Scientist: A helical lysine, paired with an antibody aspartate, stands out in this site on Mycoplasma small ribosomal subunit protein bS16.

The target is: MVRIRLKKMGKKHYPIYRIVAMDARRSRDSAELGNLGFYIPRRDHFQLNVEMYQEFISKGAQPTKNLLSLIKAQVKLSHK

The starting Fv is: VH: QVQLVQSGAEVKKPGSSVKVSCKASGYSFSVSFISWVRQAPGQGLEWMGRISPGNGNTNYAQKFQGRVTITADKSTSTAYMELSSLRSEDTAVYYCARLNFLPLQLYAYDYWGQGTTVTVSS VL: QSVLTQPPSASGTPGQRVTISCSGSSSINDVYTMNWYQQLPGTAPKLLIYDYDIRARGVPDRFSGSKSGTSASLAISGLQSEDEADYYCAATNIYNFTTVFGGGIKLTVL

Predicted starting complex, target first:
Amino acid sequence: MVRIRLKKMGKKHYPIYRIVAMDARRSRDSAELGNLGFYIPRRDHFQLNVEMYQEFISKGAQPTKNLLSLIKAQVKLSHK
Amino acid sequence: QVQLVQSGAEVKKPGSSVKVSCKASGYSFSVSFISWVRQAPGQGLEWMGRISPGNGNTNYAQKFQGRVTITADKSTSTAYMELSSLRSEDTAVYYCARLNFLPLQLYAYDYWGQGTTVTVSS
Amino acid sequence: QSVLTQPPSASGTPGQRVTISCSGSSSINDVYTMNWYQQLPGTAPKLLIYDYDIRARGVPDRFSGSKSGTSASLAISGLQSEDEADYYCAATNIYNFTTVFGGGIKLTVL
């Protein structure tokens, strides 16, 4: 099963999240299937490669609840 | 401009099958889902099933499982719905609709075909 | 037993505010999102509201949506005669992309 998830990077007081597609079946292996973007909370900088996201979803990838919550929050901000 | 254009009206006898087409344009066909929704005269909307054209996967409402087949042809950007063993209660308008899951407008039908009337009578 | 339940009809007068309800069963949980569709007589449905409260492109501000638990509401302020239509709530599963429609509610503008 392929998941699209936030992968934490950066430092303790300056977290950076990458938005990645990963094969959840490989618990030891962190080989990424794709890098779809990033989120920097301290800067409220959000970037998602929409075309890649759609391609993964159309092929059966499942976003995590955390990622869906982030996307939903960004949609509400763009409507303001 | 996104468009979904459906095939024309059909008159069918009980026991036969119907196959309705839905040609999509104005977007990348393989990365969006297509659902089929019907509406009998004076009745509400009834979801029948959907297809992911990207991988061909389908999911059907339990009521139609075994009678409905939804397919997609990526080379022509066309989805099809085939309903078999027709009965008079299958008389309805049949719609195709694009499931938009772009991150900013997730999980809603933002464009609909014009509808295809299927009449089942003896 | 229906996953989504709507009253069969509602009415209002021009200029007033009307609220249309959609009751979700306990099976409606956080893997679903709920949307509202308007169907004018003789036409295909049109998306009004997605994800409970976000207006679709081109939808006037007088249409608004809200969430309460497993239920959703559509409010129409400044009611106009052209708002006379059938209104459907729908729940879409965000993991398997299946959809359930409510039974629909006929809004009459008196």

Colleague: That is Lys72, meeting VL Asp51. Numbering is sequential along each chain, and residues without VH or VL belong to the target. Every structure and change in binding here is computed, not measured.

Scientist: What does VH Q105G + VL V31D do? Neither original residue has a steady target contact.

Colleague: It is predicted to be beneficial and becomes the incumbent, the base for further mutants until another beats it. VL Asp31 forms a salt bridge with Lys65, and VH Gly105 grazes Ile71 and Val75. Charge pairing or reduced crowding in CDR-H3 could be responsible.

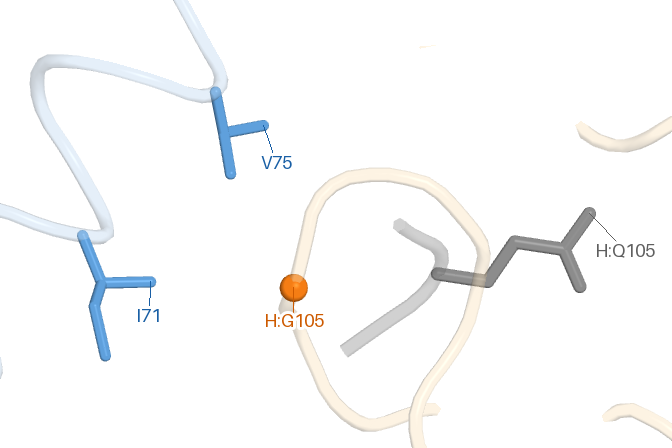
VH Q105G near Ile71 and Val75, with the old binder overlaid on the new pose, old side chain gray, new orange and target blue. Only one of the repeated predictions is pictured each time, with dashes for its possible hydrogen bonds; a bond that most other predictions lack is treated as absent in the text.

Scientist: And VL D53N, where the aspartate pairs with Lys76?

Colleague: The prediction is neutral. That salt bridge disappears, as do those of VL Asp51, so the contacts don't explain the tolerance.

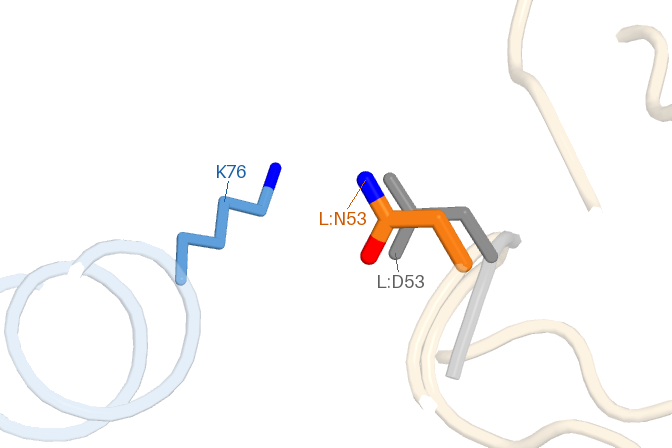
VL D53N beside Lys76.

Scientist: VL Tyr32 has a backbone hydrogen bond with Lys72. What about VL Y32D?

Colleague: It is predicted to be neutral. The bond persists, plausibly because it needs no particular side chain.

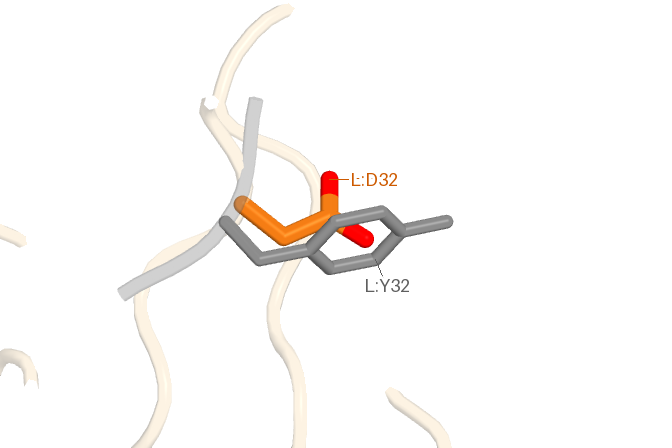
VL Y32D, with no target residue close enough to draw.

Scientist: VH G54L + VL I54N? The glycine skims Ser58 and Lys59, and the isoleucine rests against His79.

Colleague: Strongly deleterious, by prediction, with no reliable pose. Added bulk or lost nonpolar packing might be the cause.

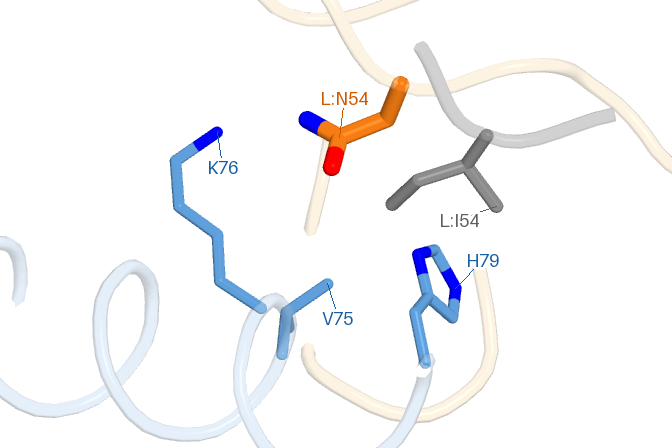
VL I54N near Val75, Lys76 and His79.

Scientist: VH Asn55 hydrogen-bonds to the backbones of Ser58 and Lys59 and leans on Lys59. How does VH N55Q fare?

Colleague: It is predicted to be deleterious. Glutamine keeps the Lys59 contacts but loses the Ser58 bond, perhaps because its extra length shifts CDR-H2.

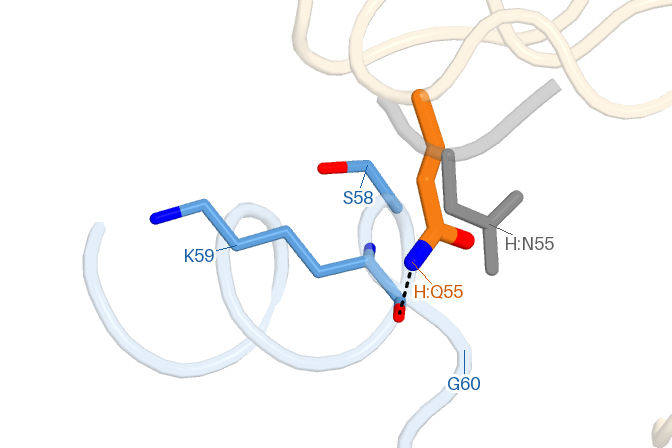
VH N55Q near Ser58, Lys59 and Gly60.

Scientist: What of VL I54L, at the His79 contact?

Colleague: The expected effect is neutral. Leucine lies against Lys76 and His79, suggesting that a similar hydrophobe serves equally well.

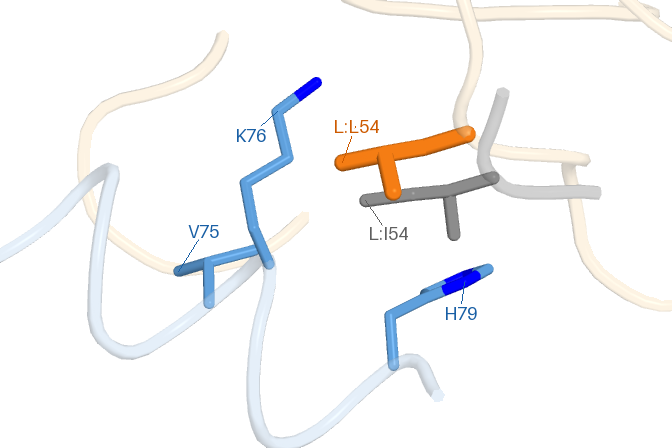
VL I54L near Val75, Lys76 and His79.

Scientist: VL T33Q + VL Y95D? The threonine brushes Lys72, and the tyrosine sits against Leu68.

Colleague: The pair is predicted to be strongly deleterious. No trustworthy pose emerges, so the cost of putting a charge beside Leu68 is only a guess.

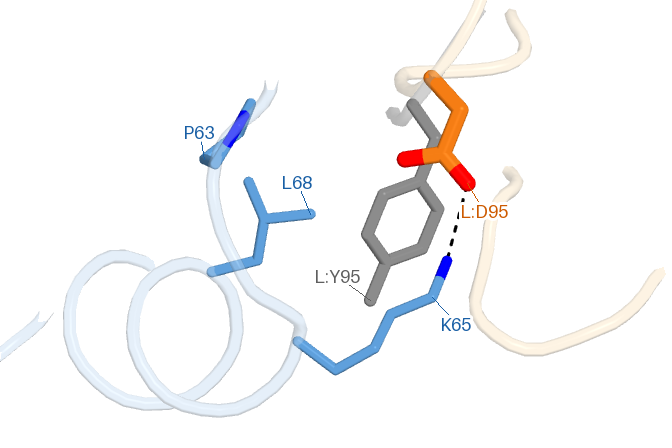
VL Y95D near Pro63, Lys65 and Leu68.

Scientist: VH G105L + VL Y95N changes that tyrosine and the glycine grazing Ile71 and Val75. What happens?

Colleague: The computed effect is deleterious. VH Leu105 settles against Tyr53 and Ile71, but VL Asn95 hardly reaches Gln62 and Leu68. Losing the ring may outweigh the new packing, or leucine may constrain CDR-H3.

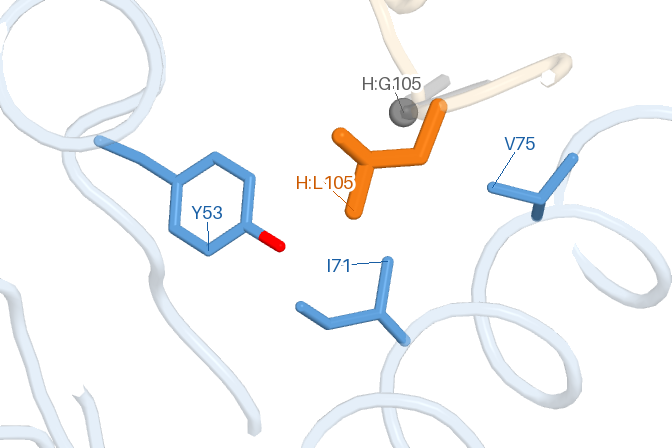
VH G105L near Tyr53, Ile71 and Val75.

Scientist: And VL I54L + VL Y95E, at the His79 and Leu68 contacts?

Colleague: That is predicted to be deleterious. Leucine retains His79, while glutamate trades Leu68 for a salt bridge with Lys65, and VL Asp51 loses its bridge to Lys72. Since VL I54L alone is neutral, glutamate is the likely cause.

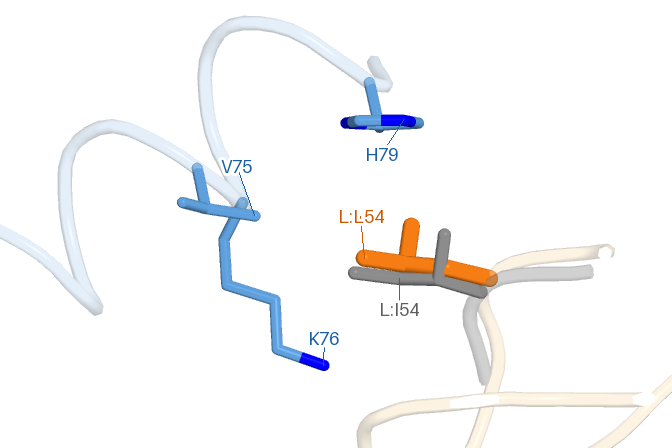
VL I54L beside Val75, Lys76 and His79.

Scientist: VH F33Y + VL D31W? The phenylalanine touches Ile57, and the aspartate pairs with Lys65.

Colleague: The prediction is strongly deleterious, without a dependable pose. Tryptophan cannot form the salt bridge, and a hydroxyl may suit Ile57 poorly, but neither effect is isolated.

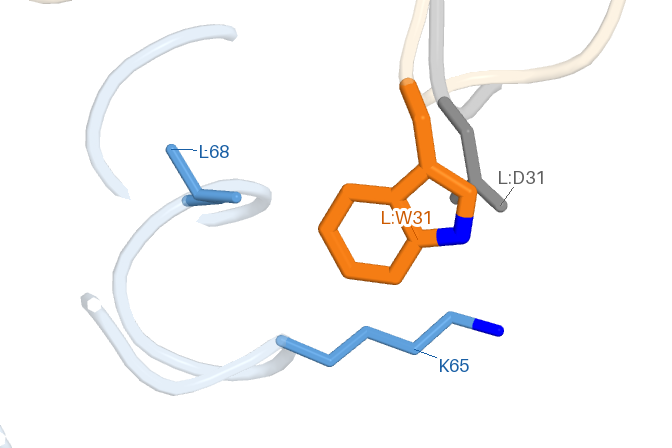
VL D31W near Lys65 and Leu68.

Scientist: What about VH G54E + VL T33M? The glycine lightly contacts Ser58 and Lys59, the threonine Lys72.

Colleague: It is predicted to be deleterious. Both replacements fit more closely against those partners, but VH Asn55 lets go of Lys59 and VH Ser30 of Ser58. The new packing may not repay the lost hydrogen bonds.

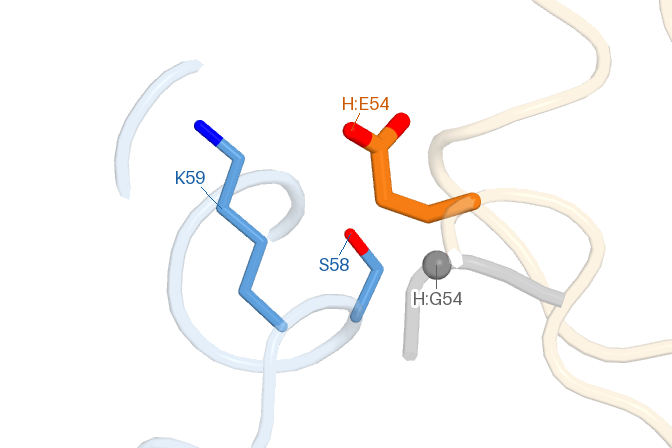
VH G54E near Ser58 and Lys59.

Scientist: And VH N55E, at the asparagine bonded to Ser58 and Lys59?

Colleague: Deleterious is the prediction, and the pose is uncertain. Despite the nearby lysine, glutamate may fail because its side chain cannot donate a hydrogen bond to the backbone.

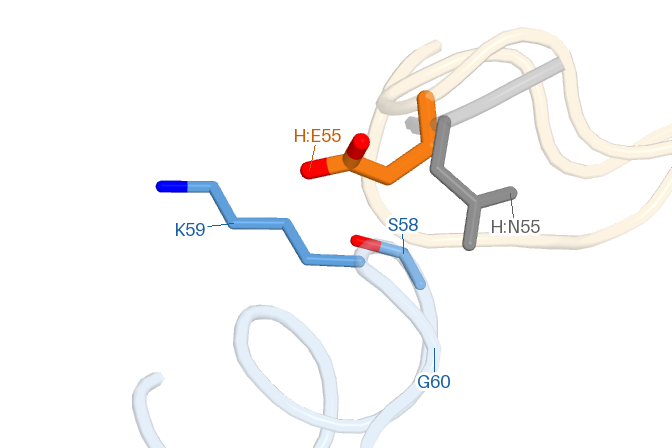
VH N55E near Ser58, Lys59 and Gly60.

Scientist: VH N55S + VL D53N alters that asparagine and the aspartate paired with Lys76. The result?

Colleague: It is predicted to be deleterious. Serine bonds to the Ser58 backbone but only rests against Lys59, and VL Asn53 has no steady partner. With VL D53N neutral alone, serine's shorter reach is the likelier problem.

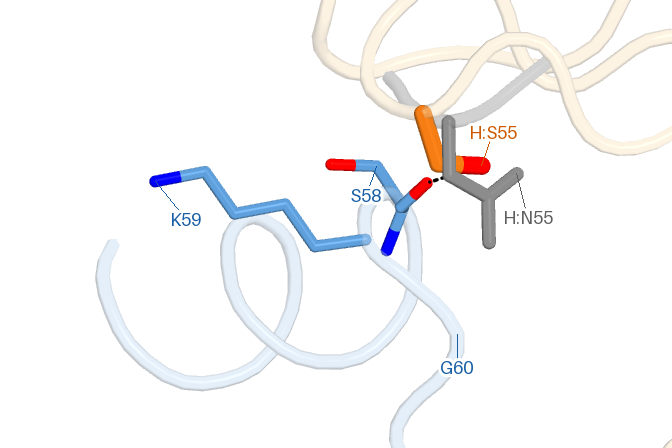
VH N55S near Ser58, Lys59 and Gly60.

Scientist: VL Y32F + VL Y95R? These tyrosines supply a backbone bond with Lys72 and packing against Leu68, respectively.

Colleague: Together they are predicted to be neutral. Arginine hydrogen-bonds to Gln62 and the Pro63 backbone, while phenylalanine loses contact and VL Asp31 releases Lys65. Gains and losses may cancel.

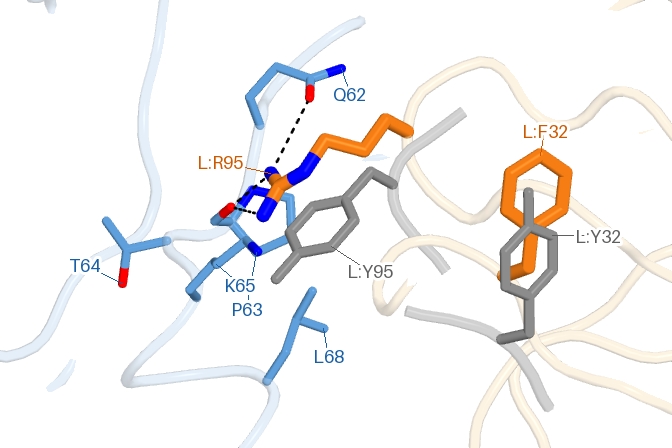
VL Y32F + VL Y95R with Gln62, Pro63, Thr64, Lys65 and Leu68.

Scientist: How about VH S30Y + VH V31H in CDR-H1? The serine has a backbone bond with Ser58, and the valine touches Glu55.

Colleague: The modelled effect is deleterious. Both contacts survive, and histidine also reaches Gln54, which loses its hydrogen bond with VH Asn100. That exchange may be unfavorable.

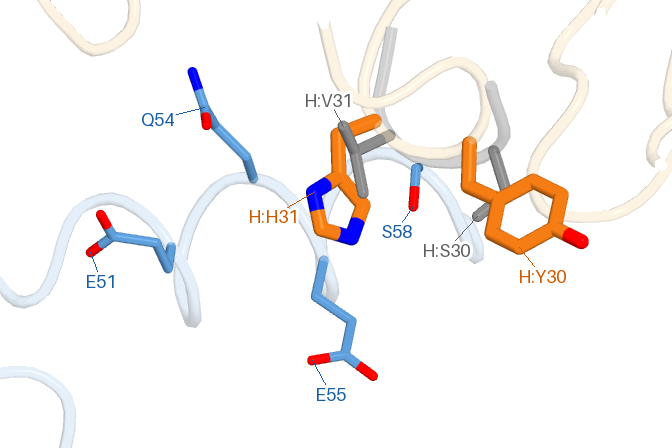
VH S30Y + VH V31H near Glu51, Gln54, Glu55 and Ser58.

Scientist: VH F33Y + VH Y107L? The phenylalanine lies against Ile57, and the tyrosine skims Gln54 and Ile57.

Colleague: This is predicted to be strongly deleterious, with no credible pose. Both mutants containing VH F33Y fare badly, which casts suspicion on the hydroxyl without isolating it.

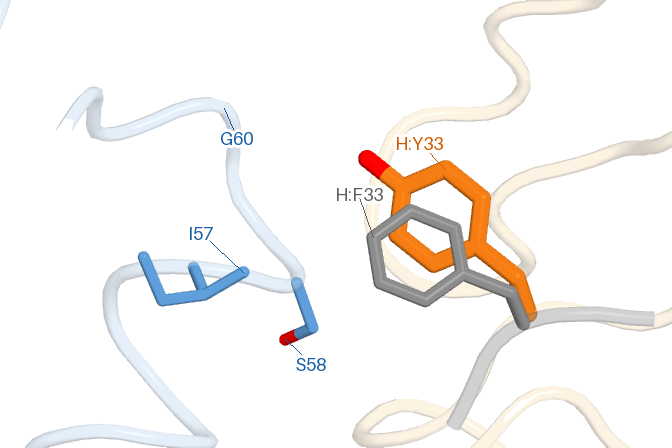
VH F33Y near Ile57, Ser58 and Gly60.

Scientist: VH Leu104 rests on Val75. What does VH L104G do?

Colleague: It is predicted to be beneficial and becomes the incumbent. Glycine only brushes Ile71, Lys72 and Val75, so contacts don't explain the gain. Perhaps CDR-H3 fits the helix more easily.

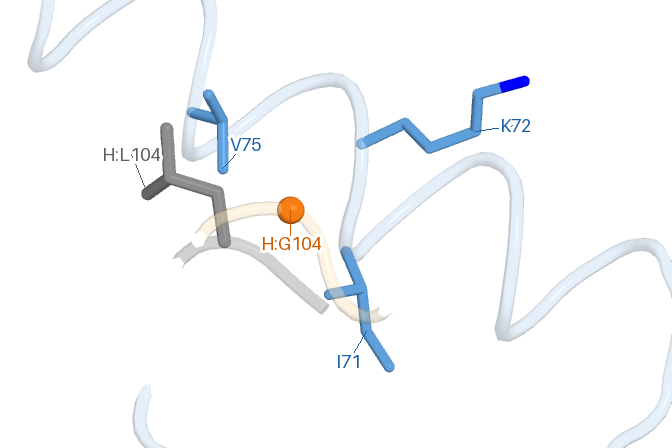
VH L104G near Ile71, Lys72 and Val75, with the old binder overlaid on the new pose.

Scientist: And VH G54Q + VL I94D? The glycine grazes Ser58 and Lys59, and the isoleucine touches Leu68.

Colleague: The prediction is beneficial, so both mutations are kept. Glutamine lies against Ser58 and Lys59 and hydrogen-bonds to Ser58. Aspartate retains Leu68 and adds a salt bridge with Lys72. Either could help by combining packing with a polar partner.

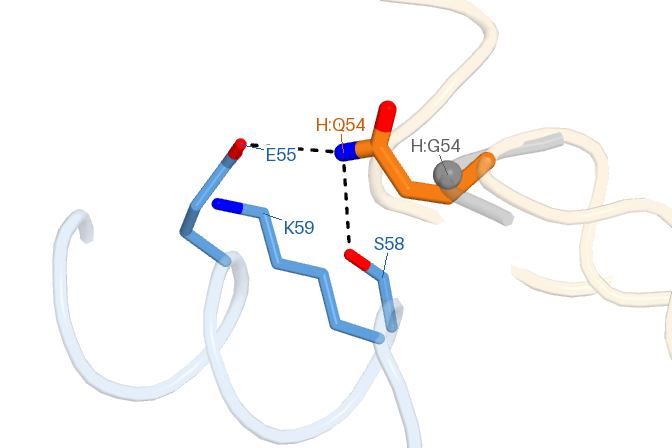
VH G54Q near Glu55, Ser58 and Lys59.

Scientist: Which design is best overall?

Colleague: The one carrying VH G54Q + L104G + Q105G and VL V31D + I94D. It is predicted to bind far better than the start, with a confidently modelled interface.

Its sequence is: VH: QVQLVQSGAEVKKPGSSVKVSCKASGYSFSVSFISWVRQAPGQGLEWMGRISPQNGNTNYAQKFQGRVTITADKSTSTAYMELSSLRSEDTAVYYCARLNFLPGGLYAYDYWGQGTTVTVSS VL: QSVLTQPPSASGTPGQRVTISCSGSSSINDDYTMNWYQQLPGTAPKLLIYDYDIRARGVPDRFSGSKSGTSASLAISGLQSEDEADYYCAATNDYNFTTVFGGGIKLTVL

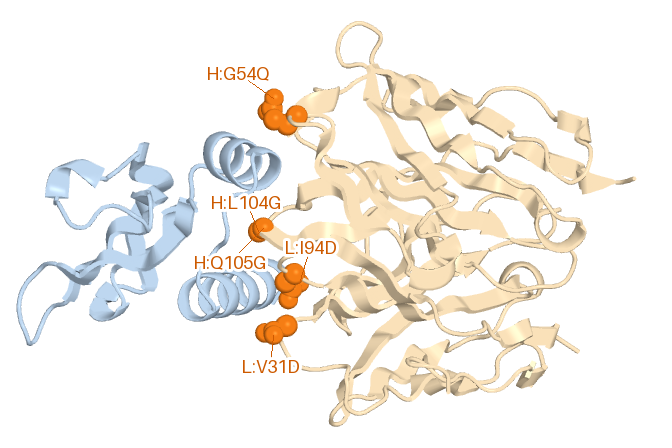
The final complex, target pale blue and binder pale orange, with mutated side chains as orange spheres.

Scientist: So what does this target want from a binder?

Colleague: The predictions favor aspartates at VL 31 and 94, facing Lys65 and Lys72, though each arrives with another mutation. VL Asp51 and VL Asp53 meet Lys76, but the latter aspartate is dispensable. Nonpolar patches take rings and hydrophobes: VH Phe33, VH Tyr107 and VL Phe97 on Ile57, VH Phe101 on Val50 and Tyr53, VL Tyr95 on Leu68, and VH Leu106 and VL Ile54 on Val75.

They also favor glycines at VH 104 and 105 beside the helix, and VH Gln54 and VH Asn55 for hydrogen bonds with Ser58 and Lys59. They argue against replacing VH Asn55 and, less certainly because the mutations come paired, against tyrosine at VH 33 or an acid or asparagine at VL 95.